The target was a toxin from Actinomycetes, possibly a single domain of it.

Target sequence: MDRIEREILIEAPIARVWTLVTRPGWWIGDGDPSVHTFTEKDGHVVVHDPKYGDFPIHPAGSDEPRYVAYRSPWAGASTLVEFFLSESGAGTLLRVVESGFDSLELSDTERGEAVDGNTKGWEAQMAHAKRLTE

Starting nanobody, numbered sequentially along its chain: QVQLQESGGGSVQAGGSLRLSCVASGSTLRIIVTDWYRQAPGKQRELVAGINSNGNTRYGDFVKGRFTISRDNAKNTVYLQMDSLKPEDTAVYYCAAIRLEGSPGYYTYWGHGTQVTVSS

In silico complex, binder last:
Amino acid sequence: MDRIEREILIEAPIARVWTLVTRPGWWIGDGDPSVHTFTEKDGHVVVHDPKYGDFPIHPAGSDEPRYVAYRSPWAGASTLVEFFLSESGAGTLLRVVESGFDSLELSDTERGEAVDGNTKGWEAQMAHAKRLTE
Amino acid sequence: QVQLQESGGGSVQAGGSLRLSCVASGSTLRIIVTDWYRQAPGKQRELVAGINSNGNTRYGDFVKGRFTISRDNAKNTVYLQMDSLKPEDTAVYYCAAIRLEGSPGYYTYWGHGTQVTVSS
């Protein structure tokens, strides 16, 4: 089963981390989501990144302040991106799970590259989340 | 994998023009951003221009309308037209391409660079 899971300890209160992760598409780009603008559609948001282009992001559930999920776009399809938050001392444990790579119309090789690439991508974006919230 | 080859550099007098080309080969279908950067001796690499898959363009502040980025998808080529060149534009110019399948998984590929020299 093709699934990505990463976590990071953030030395900030859960409410502060929650504010970041409820920003649609906060993980898109080079670690500064303040450059994003948004177009609201019925049922979703299109995130506009001046460098990387447009990403239709669909909410996929939430349970504040512990969980929020989105469907993240791929060419003609999507994966499920889930963020889990829990208190860890005075800080927050943030965990990301991306799943549904098996449903993409990709060859086994392409799917492996996508999983490998997004694994490295989540490592970087989780480090950005830590820097943005601490 | 993506390979990038820059060409079109050279020497020109101030006020002149050059057109740089960046030809991409390999797994080019999912390139979503192509940028030109430059680096002069003793300076940090800086963005000159970029174009994304939507056709949106961006330019470094110093460009001030003198350069134009464009793309020919049939040739897998991105161009930088540089007009009204100044001696301070002297640098090595690098092509960079970003391949993205989905977010946040992207990978940046760099060309080897092409020298631009502008004489006063």
């Amino acid at each position: 089963m093709d699934r990505i899971e990463r976590e990071i300890l953030i030395e900030a209160p859960i409410a502060r981390v929650w504010t970041l992760v409820t920003r649609p598409g906060w993980w898109i780009g080079d670690g500064d989501p303040s450059v994003h603008t948004f177009t609201e559609k019925d049922g979703h948001v299109v995130v506009h990144d001046p460098k990387y282009g447009d990403f239709p992001i669909h909410p996929a559930g939430s349970d504040e302040p512990r969980y929020v999920a989105y469907r993240s776009p791929w060419a003609g399809a999507s994966t499920l991106v889930e963020f889990f938050l829990s208190e860890s001392g005075a800080g927050t444990l943030l965990r990301v799970v991306e799943s549904g790579f098996d449903s993409l119309e990709l060859s086994d090789t392409e799917r492996g590259e996508a999983v490998d690439g997004n694994t490295k991508g989540w490592e970087a974006q989780m480090a950005h989340a830590k820097r943005l919230t601490e | 994998q993506v390979q990038l080859q820059e060409s079109g550099g050279g020497s020109v007098q101030a006020g002149g023009s050059l057109r740089l080309s960046c030809v991409a080969s390999g797994s080019t279908l999912r390139i979503i951003v192509t940028d030109w950067y430059r680096q002069a001796p003793g300076k940090q690499r800086e963005l000159v221009a970029g174009i994304n898959s939507n056709g949106n363009t961006r330019y470094g502040d110093f460009v001030k309308g003198r350069f134009t980025i464009s793309r020919d998808n049939a040739k897998n080529t991105v161009y930088l037209q540089m007009d009204s060149l100044k001696p301070e534009d002297t640098a090595v110019y690098y092509c960079a391409a970003i391949r993205l399948e989905g977010s946040p998984g992207y990978y940046t590929y760099w060309g080897h660079g092409t020298q631009v020299t502008v004489s006063s």

Every structure and every judgement of binding here was computed rather than measured.

The first mutant carried I98->T and E101->V in the binder's CDR3. The predicted verdict was an improved binder. E101 had rested against target W74, whereas V101 lay against A114 on a target helix. T98 kept little of isoleucine's contact with target Y52, and binder Y106 lost its hydrogen bond to the backbone of target G29. Trading a carboxylate for a compact nonpolar group plausibly outweighed those losses, although neither swap was tested alone. This mutant became the incumbent, the design on which further swaps were made.

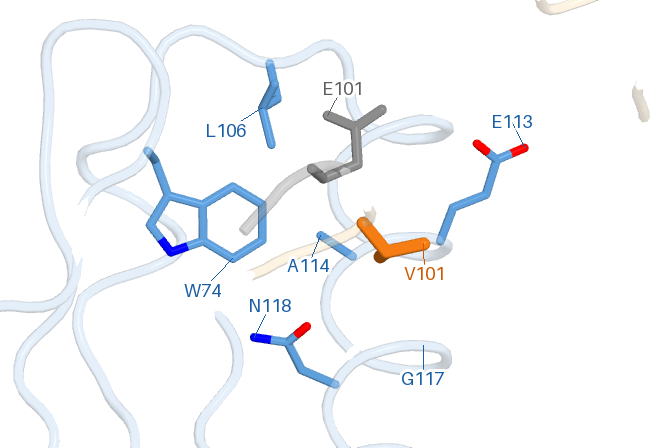
E101->V, with the old side chain in gray, the new in orange, and target residues including W74, A114 and N118 in blue. Each close-up shows one of several predicted models, with close polar atoms joined by dashes; the text counts only contacts that most of the models share.

Per the model, N52->K in CDR2, with G102->A and S103->R in CDR3, probably lowered affinity sharply. In the incumbent, N52 had hydrogen-bonded to the backbone of target K51, the G102 backbone to target N118, and S103 to target W27 and S72. The mutant could not be placed reliably on the toxin. Long cationic side chains may have been poor substitutes for small polar ones, but no swap could be singled out. The incumbent stood.

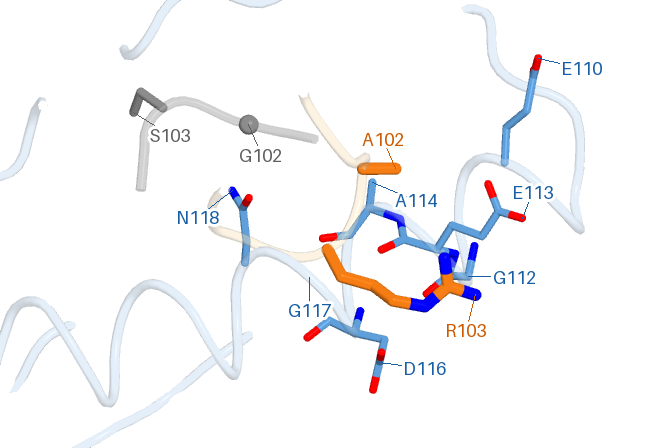
S103->R and G102->A, laid onto the earlier design's pose, with target E113, D116 and N118.

After R99->N in CDR3, the modelled interface was plausibly less stable. R99 had only grazed target E113, and asparagine found no lasting partner. Elsewhere, the backbone of binder V101 gained a hydrogen bond to target N118, while binder S103 lost its bond to target S72. Since opposite charges attract even without close contact, arginine may have contributed more than its light touch suggested. R99 was kept.

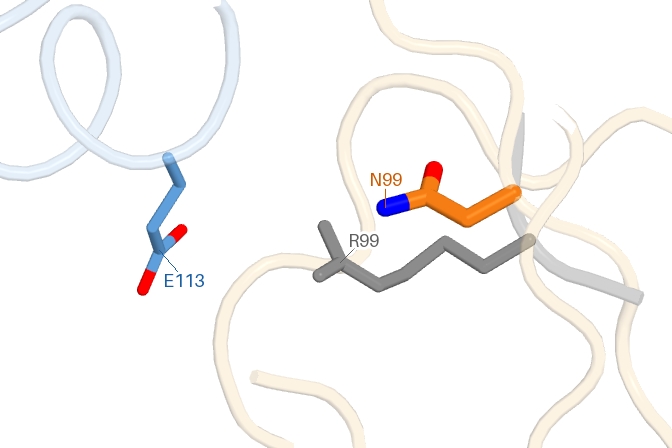
R99->N, shown with target E113.

The next mutant paired N52->F with N54->D in CDR2; predicted affinity fell far below the incumbent's. Binder N52 had bonded to the backbone of target K51, and binder N54 had brushed target G53 and D54. No dependable binding geometry emerged. Phenylalanine lacks asparagine's hydrogen-bonding amide, and a new aspartate might have been repelled by target D54, so either swap could have been responsible. Both were dropped.

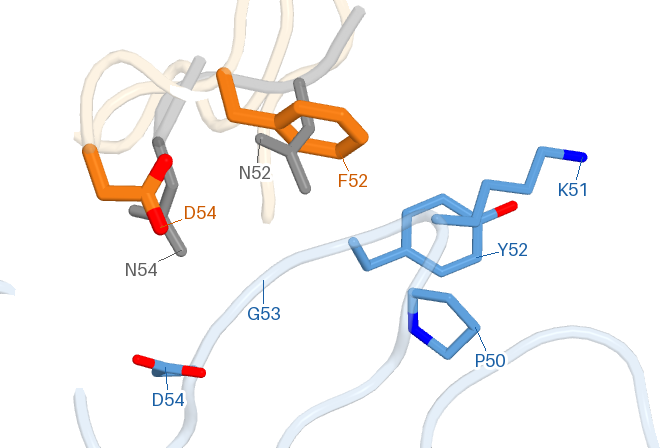
N52->F and N54->D, with the target stretch from P50 to D54.

On the prediction for R58->I in CDR2 and V101->A in CDR3, binding would have been much weaker. R58 had lain against target K51 despite their shared positive charge, and V101 against target A114. The model could not settle on a bound arrangement. Any relief from charge repulsion was perhaps outweighed by shortening side chains that had supplied contact surface, and the incumbent remained.

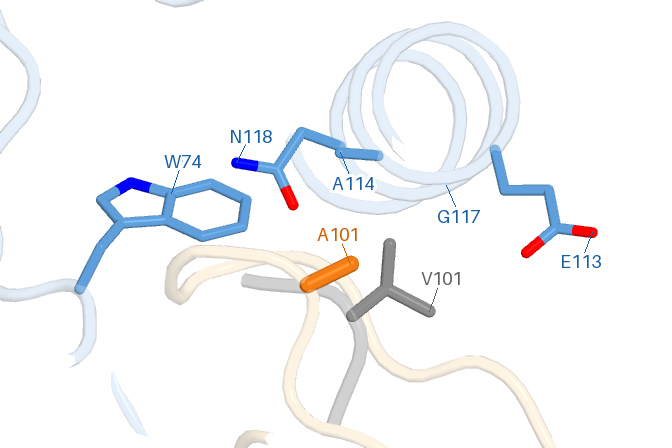
V101->A, with target W74, A114 and N118.

For R30->K in CDR1, together with G102->D and G105->S in CDR3, the computed verdict was an impaired binder. Position 30 stayed at the fringe of target W74 and A75. The glycines had bonded to target N118 through their backbones. Now D102 hydrogen-bonded to target S72, W74, T79 and N118, S105 to the backbone of target G117, and Y106 once more to that of target G29. Yet D102 also sat close to target E98. Enclosing a carboxylate beside another may have cost more than the new bonds repaid. None of the swaps was retained.

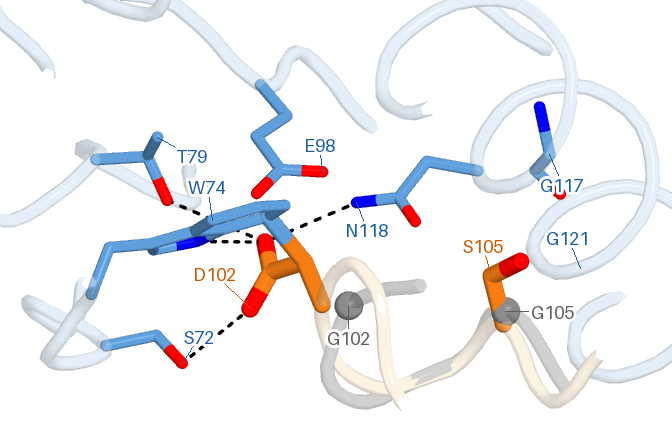
G102->D and G105->S, with target S72, W74, T79, E98, G117 and N118.

According to the model, G102->L and Y106->H in CDR3 probably cut affinity heavily. Leucine pressed against target W74, F101 and N118, but without glycine's backbone hydrogen bond to N118, and binder S103 lost its bond to target S72. Histidine met target Y52, as tyrosine had. Added bulk at position 102 may have disturbed the seating of the loop, though the smaller ring at 106 could also have mattered. The incumbent was unchanged.

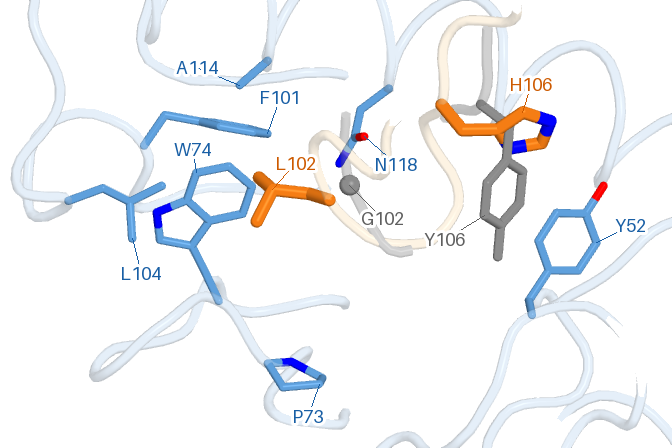
G102->L and Y106->H, with target Y52, W74, F101 and N118.

With V33->E in CDR1 and G102->H and Y107->V in CDR3, the predicted interface was plausibly far less stable. V33 had nestled against target K51 and Y52, G102 had bonded to target N118, and Y107 had covered target G117 while hydrogen-bonding to D116. The mutant's position was too uncertain for new contacts to be read. Each swap removed something potentially useful: a nonpolar surface, a flexible backbone or a hydroxyl-bearing ring. All were discarded.

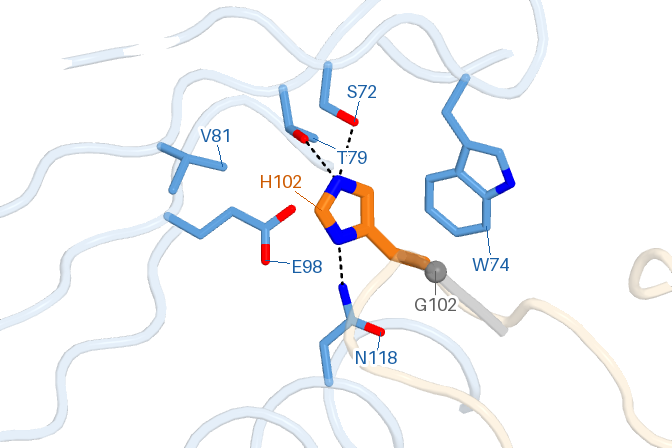
G102->H, with target S72, W74, E98 and N118.

Another mutant combined I32->L in CDR1 with Y106->E in CDR3; computed affinity decreased greatly relative to the incumbent. Both original residues had leaned on target Y52. Leucine made no persistent contact, while glutamate still touched Y52 and hydrogen-bonded to it, but lay near the like charge of target D30. The binder shifted, losing the bond from its S103 to target S72 and the contact of its Y107 with target G117. Repulsion and altered branching may both have contributed, and neither swap was kept.

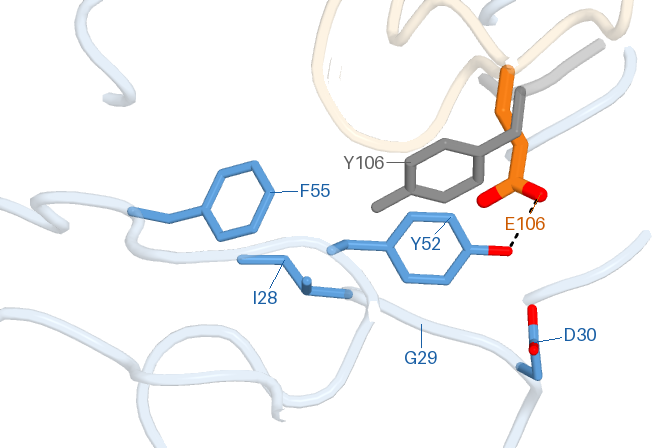
Y106->E, with target G29, D30, Y52 and F55.

As modelled, V33->R in CDR1 with G102->Y and P104->F in CDR3 would have made binding far weaker. P104 had fitted among target W27, N118, G121 and W122, G102 had bonded to N118, and V33 had adjoined target K51 and Y52. No trustworthy complex was obtained. The aromatic rings may have overfilled the space around the loop, and arginine may have been unwelcome beside the target's lysine. The incumbent held.

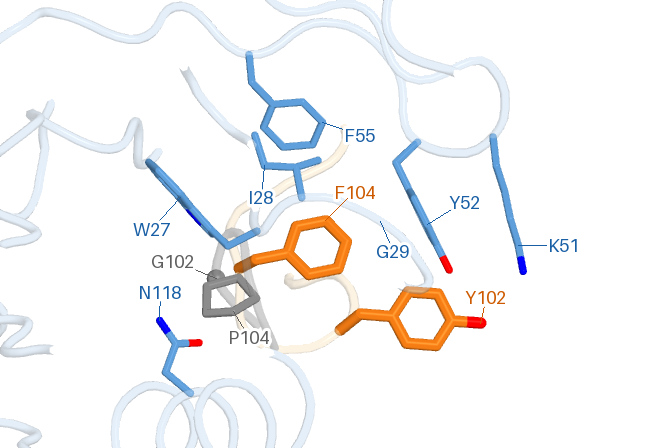
P104->F and G102->Y, with target W27, Y52, F55 and N118.

Following V33->A in CDR1 and R99->G and Y106->L in CDR3, the computed interface was plausibly less stable. A33 and L106 still met target Y52, but position 33 no longer reached target K51, nor position 99 target E113. The binder moved: its I32 met target F55, while its D35 formed a salt bridge and its Y37 a hydrogen bond with target K51. In exchange, binder S103 lost its bonds to target W27 and S72, and P104 left target G121. The gains apparently did not compensate for loosening CDR3, and the mutant was set aside.

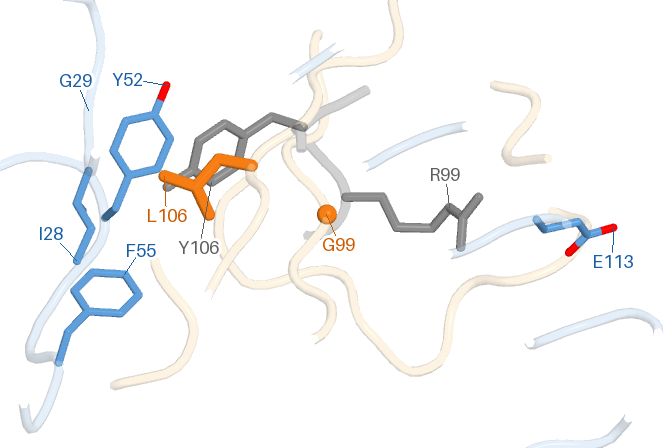
Y106->L and R99->G, with target Y52, F55 and E113.

The next mutant bore S103->P alone, in CDR3; predicted affinity increased relative to the incumbent. Serine had hydrogen-bonded to target W27 and S72 and touched F55. Proline gave up those bonds, kept F55, added contact with target W74 and bonded through its backbone to target N118. Its nonpolar ring probably suited these aromatic surroundings, and next to binder P104 it may have stiffened the loop in a useful shape. This mutant became the incumbent.

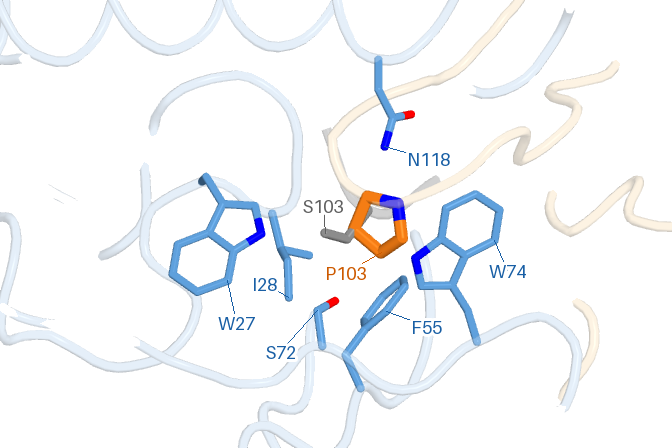
S103->P, with target W27, F55, S72, W74 and N118.

By the model's account, R58->I in CDR2 and L100->K in CDR3 would have weakened binding severely. R58 had rested on target K51 and L100 on target F55, and the mutant found no convincing placement. A charge beside the phenyl ring may have been costly. However, R58->I had now appeared in two badly impaired mutants, so it was also suspect. Neither swap went forward.

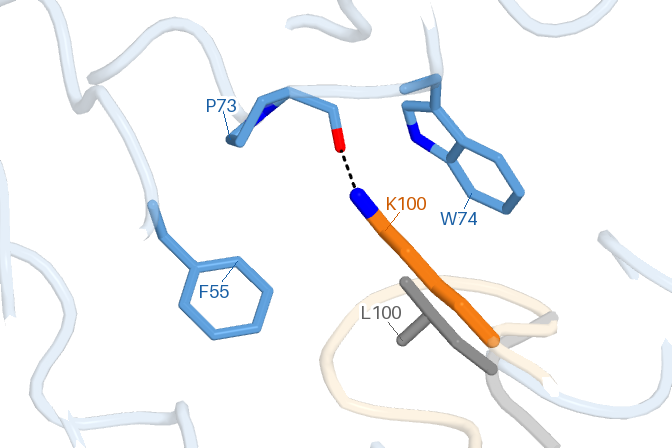
L100->K, with target F55, P73 and W74.

For L29->S in CDR1, with T98->I and L100->N in CDR3, the predicted verdict was an improved binder. Position 29 had no stable contact before or after. Restoring I98 recovered the packing against target Y52, whereas N100 only skimmed target F55, on which leucine had rested. Binder P103 also left F55 and settled against target W27, V81 and E98. The recovered contact or the reseated proline could have explained the gain, but no swap was isolated. All three entered the new incumbent.

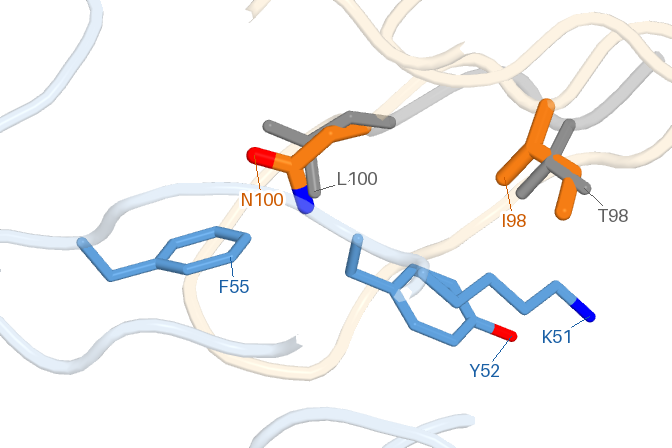
T98->I and L100->N, with target K51, Y52 and F55.

Per the model, I32->L in CDR1 and R99->K in CDR3 probably lowered affinity a great deal. L32 kept contact with target Y52 and added F55. However, R99 had formed a salt bridge with target E113 in this incumbent, and lysine scarcely reached it. Binder Y107 also lost its bond to the E113 backbone, and binder R58 came near the like charge of target K51. As with R99->N, the result suggested a need for arginine's reach and broad charged group, although I32->L may have shared the blame. The incumbent stayed.

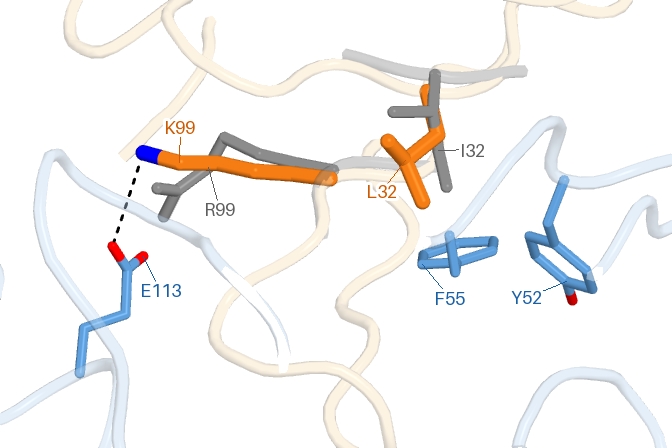
I32->L and R99->K, with target Y52, F55 and E113.

After D35->N in CDR1 and P104->A and Y107->R in CDR3, the modelled interface was plausibly much less stable. Position 35 lost its faint contact with target K51. A104 still touched target G121 and W122, and its backbone bonded to N118. R107 exchanged tyrosine's hydrogen bonds and packing along the target helix for a salt bridge with E113, while binder R99 lost its own, suggesting competition for that partner. Binder V33 and N52 also lost their contacts with target K51. The swaps were not adopted.

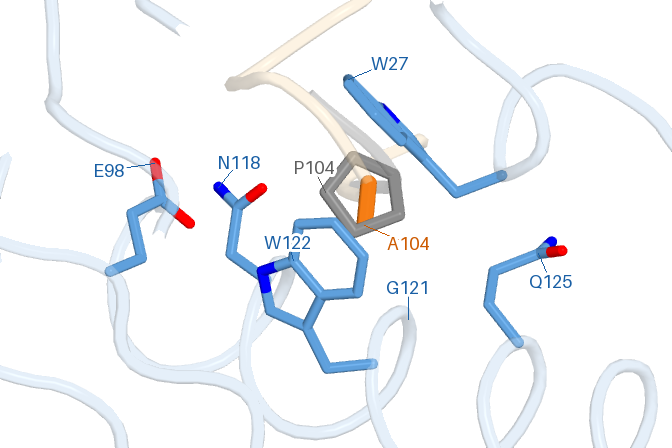
P104->A, with target W27, N118, G121 and W122.

The best design overall carried L29->S, L100->N, E101->V and S103->P, with position 98 returned to isoleucine. It was predicted to bind far better than the starting nanobody, and its interface was modelled with confidence.

Final sequence: QVQLQESGGGSVQAGGSLRLSCVASGSTSRIIVTDWYRQAPGKQRELVAGINSNGNTRYGDFVKGRFTISRDNAKNTVYLQMDSLKPEDTAVYYCAAIRNVGPPGYYTYWGHGTQVTVSS

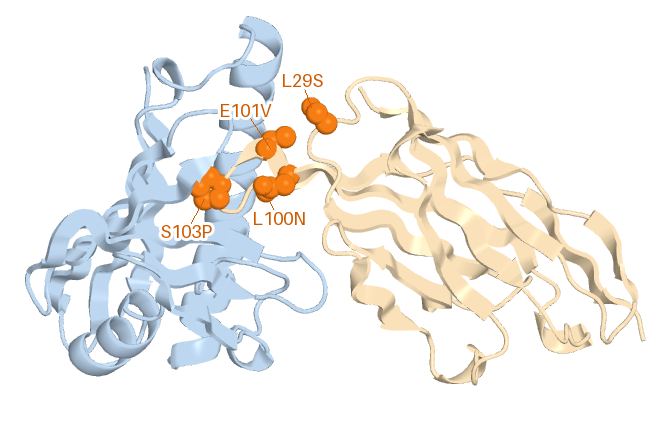
The whole final complex, with the target in pale blue, the binder in pale orange and the side chains that differ from the start as orange spheres.

The predictions favored a compact, largely nonpolar CDR3 tip. Binder V101 lay on target A114, P103 among target W27, W74, V81 and E98, and P104 against target N118, G121 and W122, while the backbones of V101 and G105 hydrogen-bonded to N118. Proline at 103 was the only gain traced to a single swap. Along the target helix, the model preferred arginine at binder position 99 to pair with E113, and tyrosine at 107 to engage D116, G117 and the E113 backbone. Around target Y52, it favored aliphatic side chains at binder positions 32, 33 and 98 and tyrosine at 106. Nearby, the small amides of binder N52 and N54 bonded to the target's P50 to D54 stretch, and R58 lay against target K51.

The predictions disfavored replacing binder G102, shortening R58 or R99, putting large side chains at the loop tip, and placing acidic groups near target D30, D54 or E98. Except for R99, these cautions rested on combined swaps and were correspondingly less certain. Across the series, close fit and compatible charge appeared to count for more than added hydrogen bonds.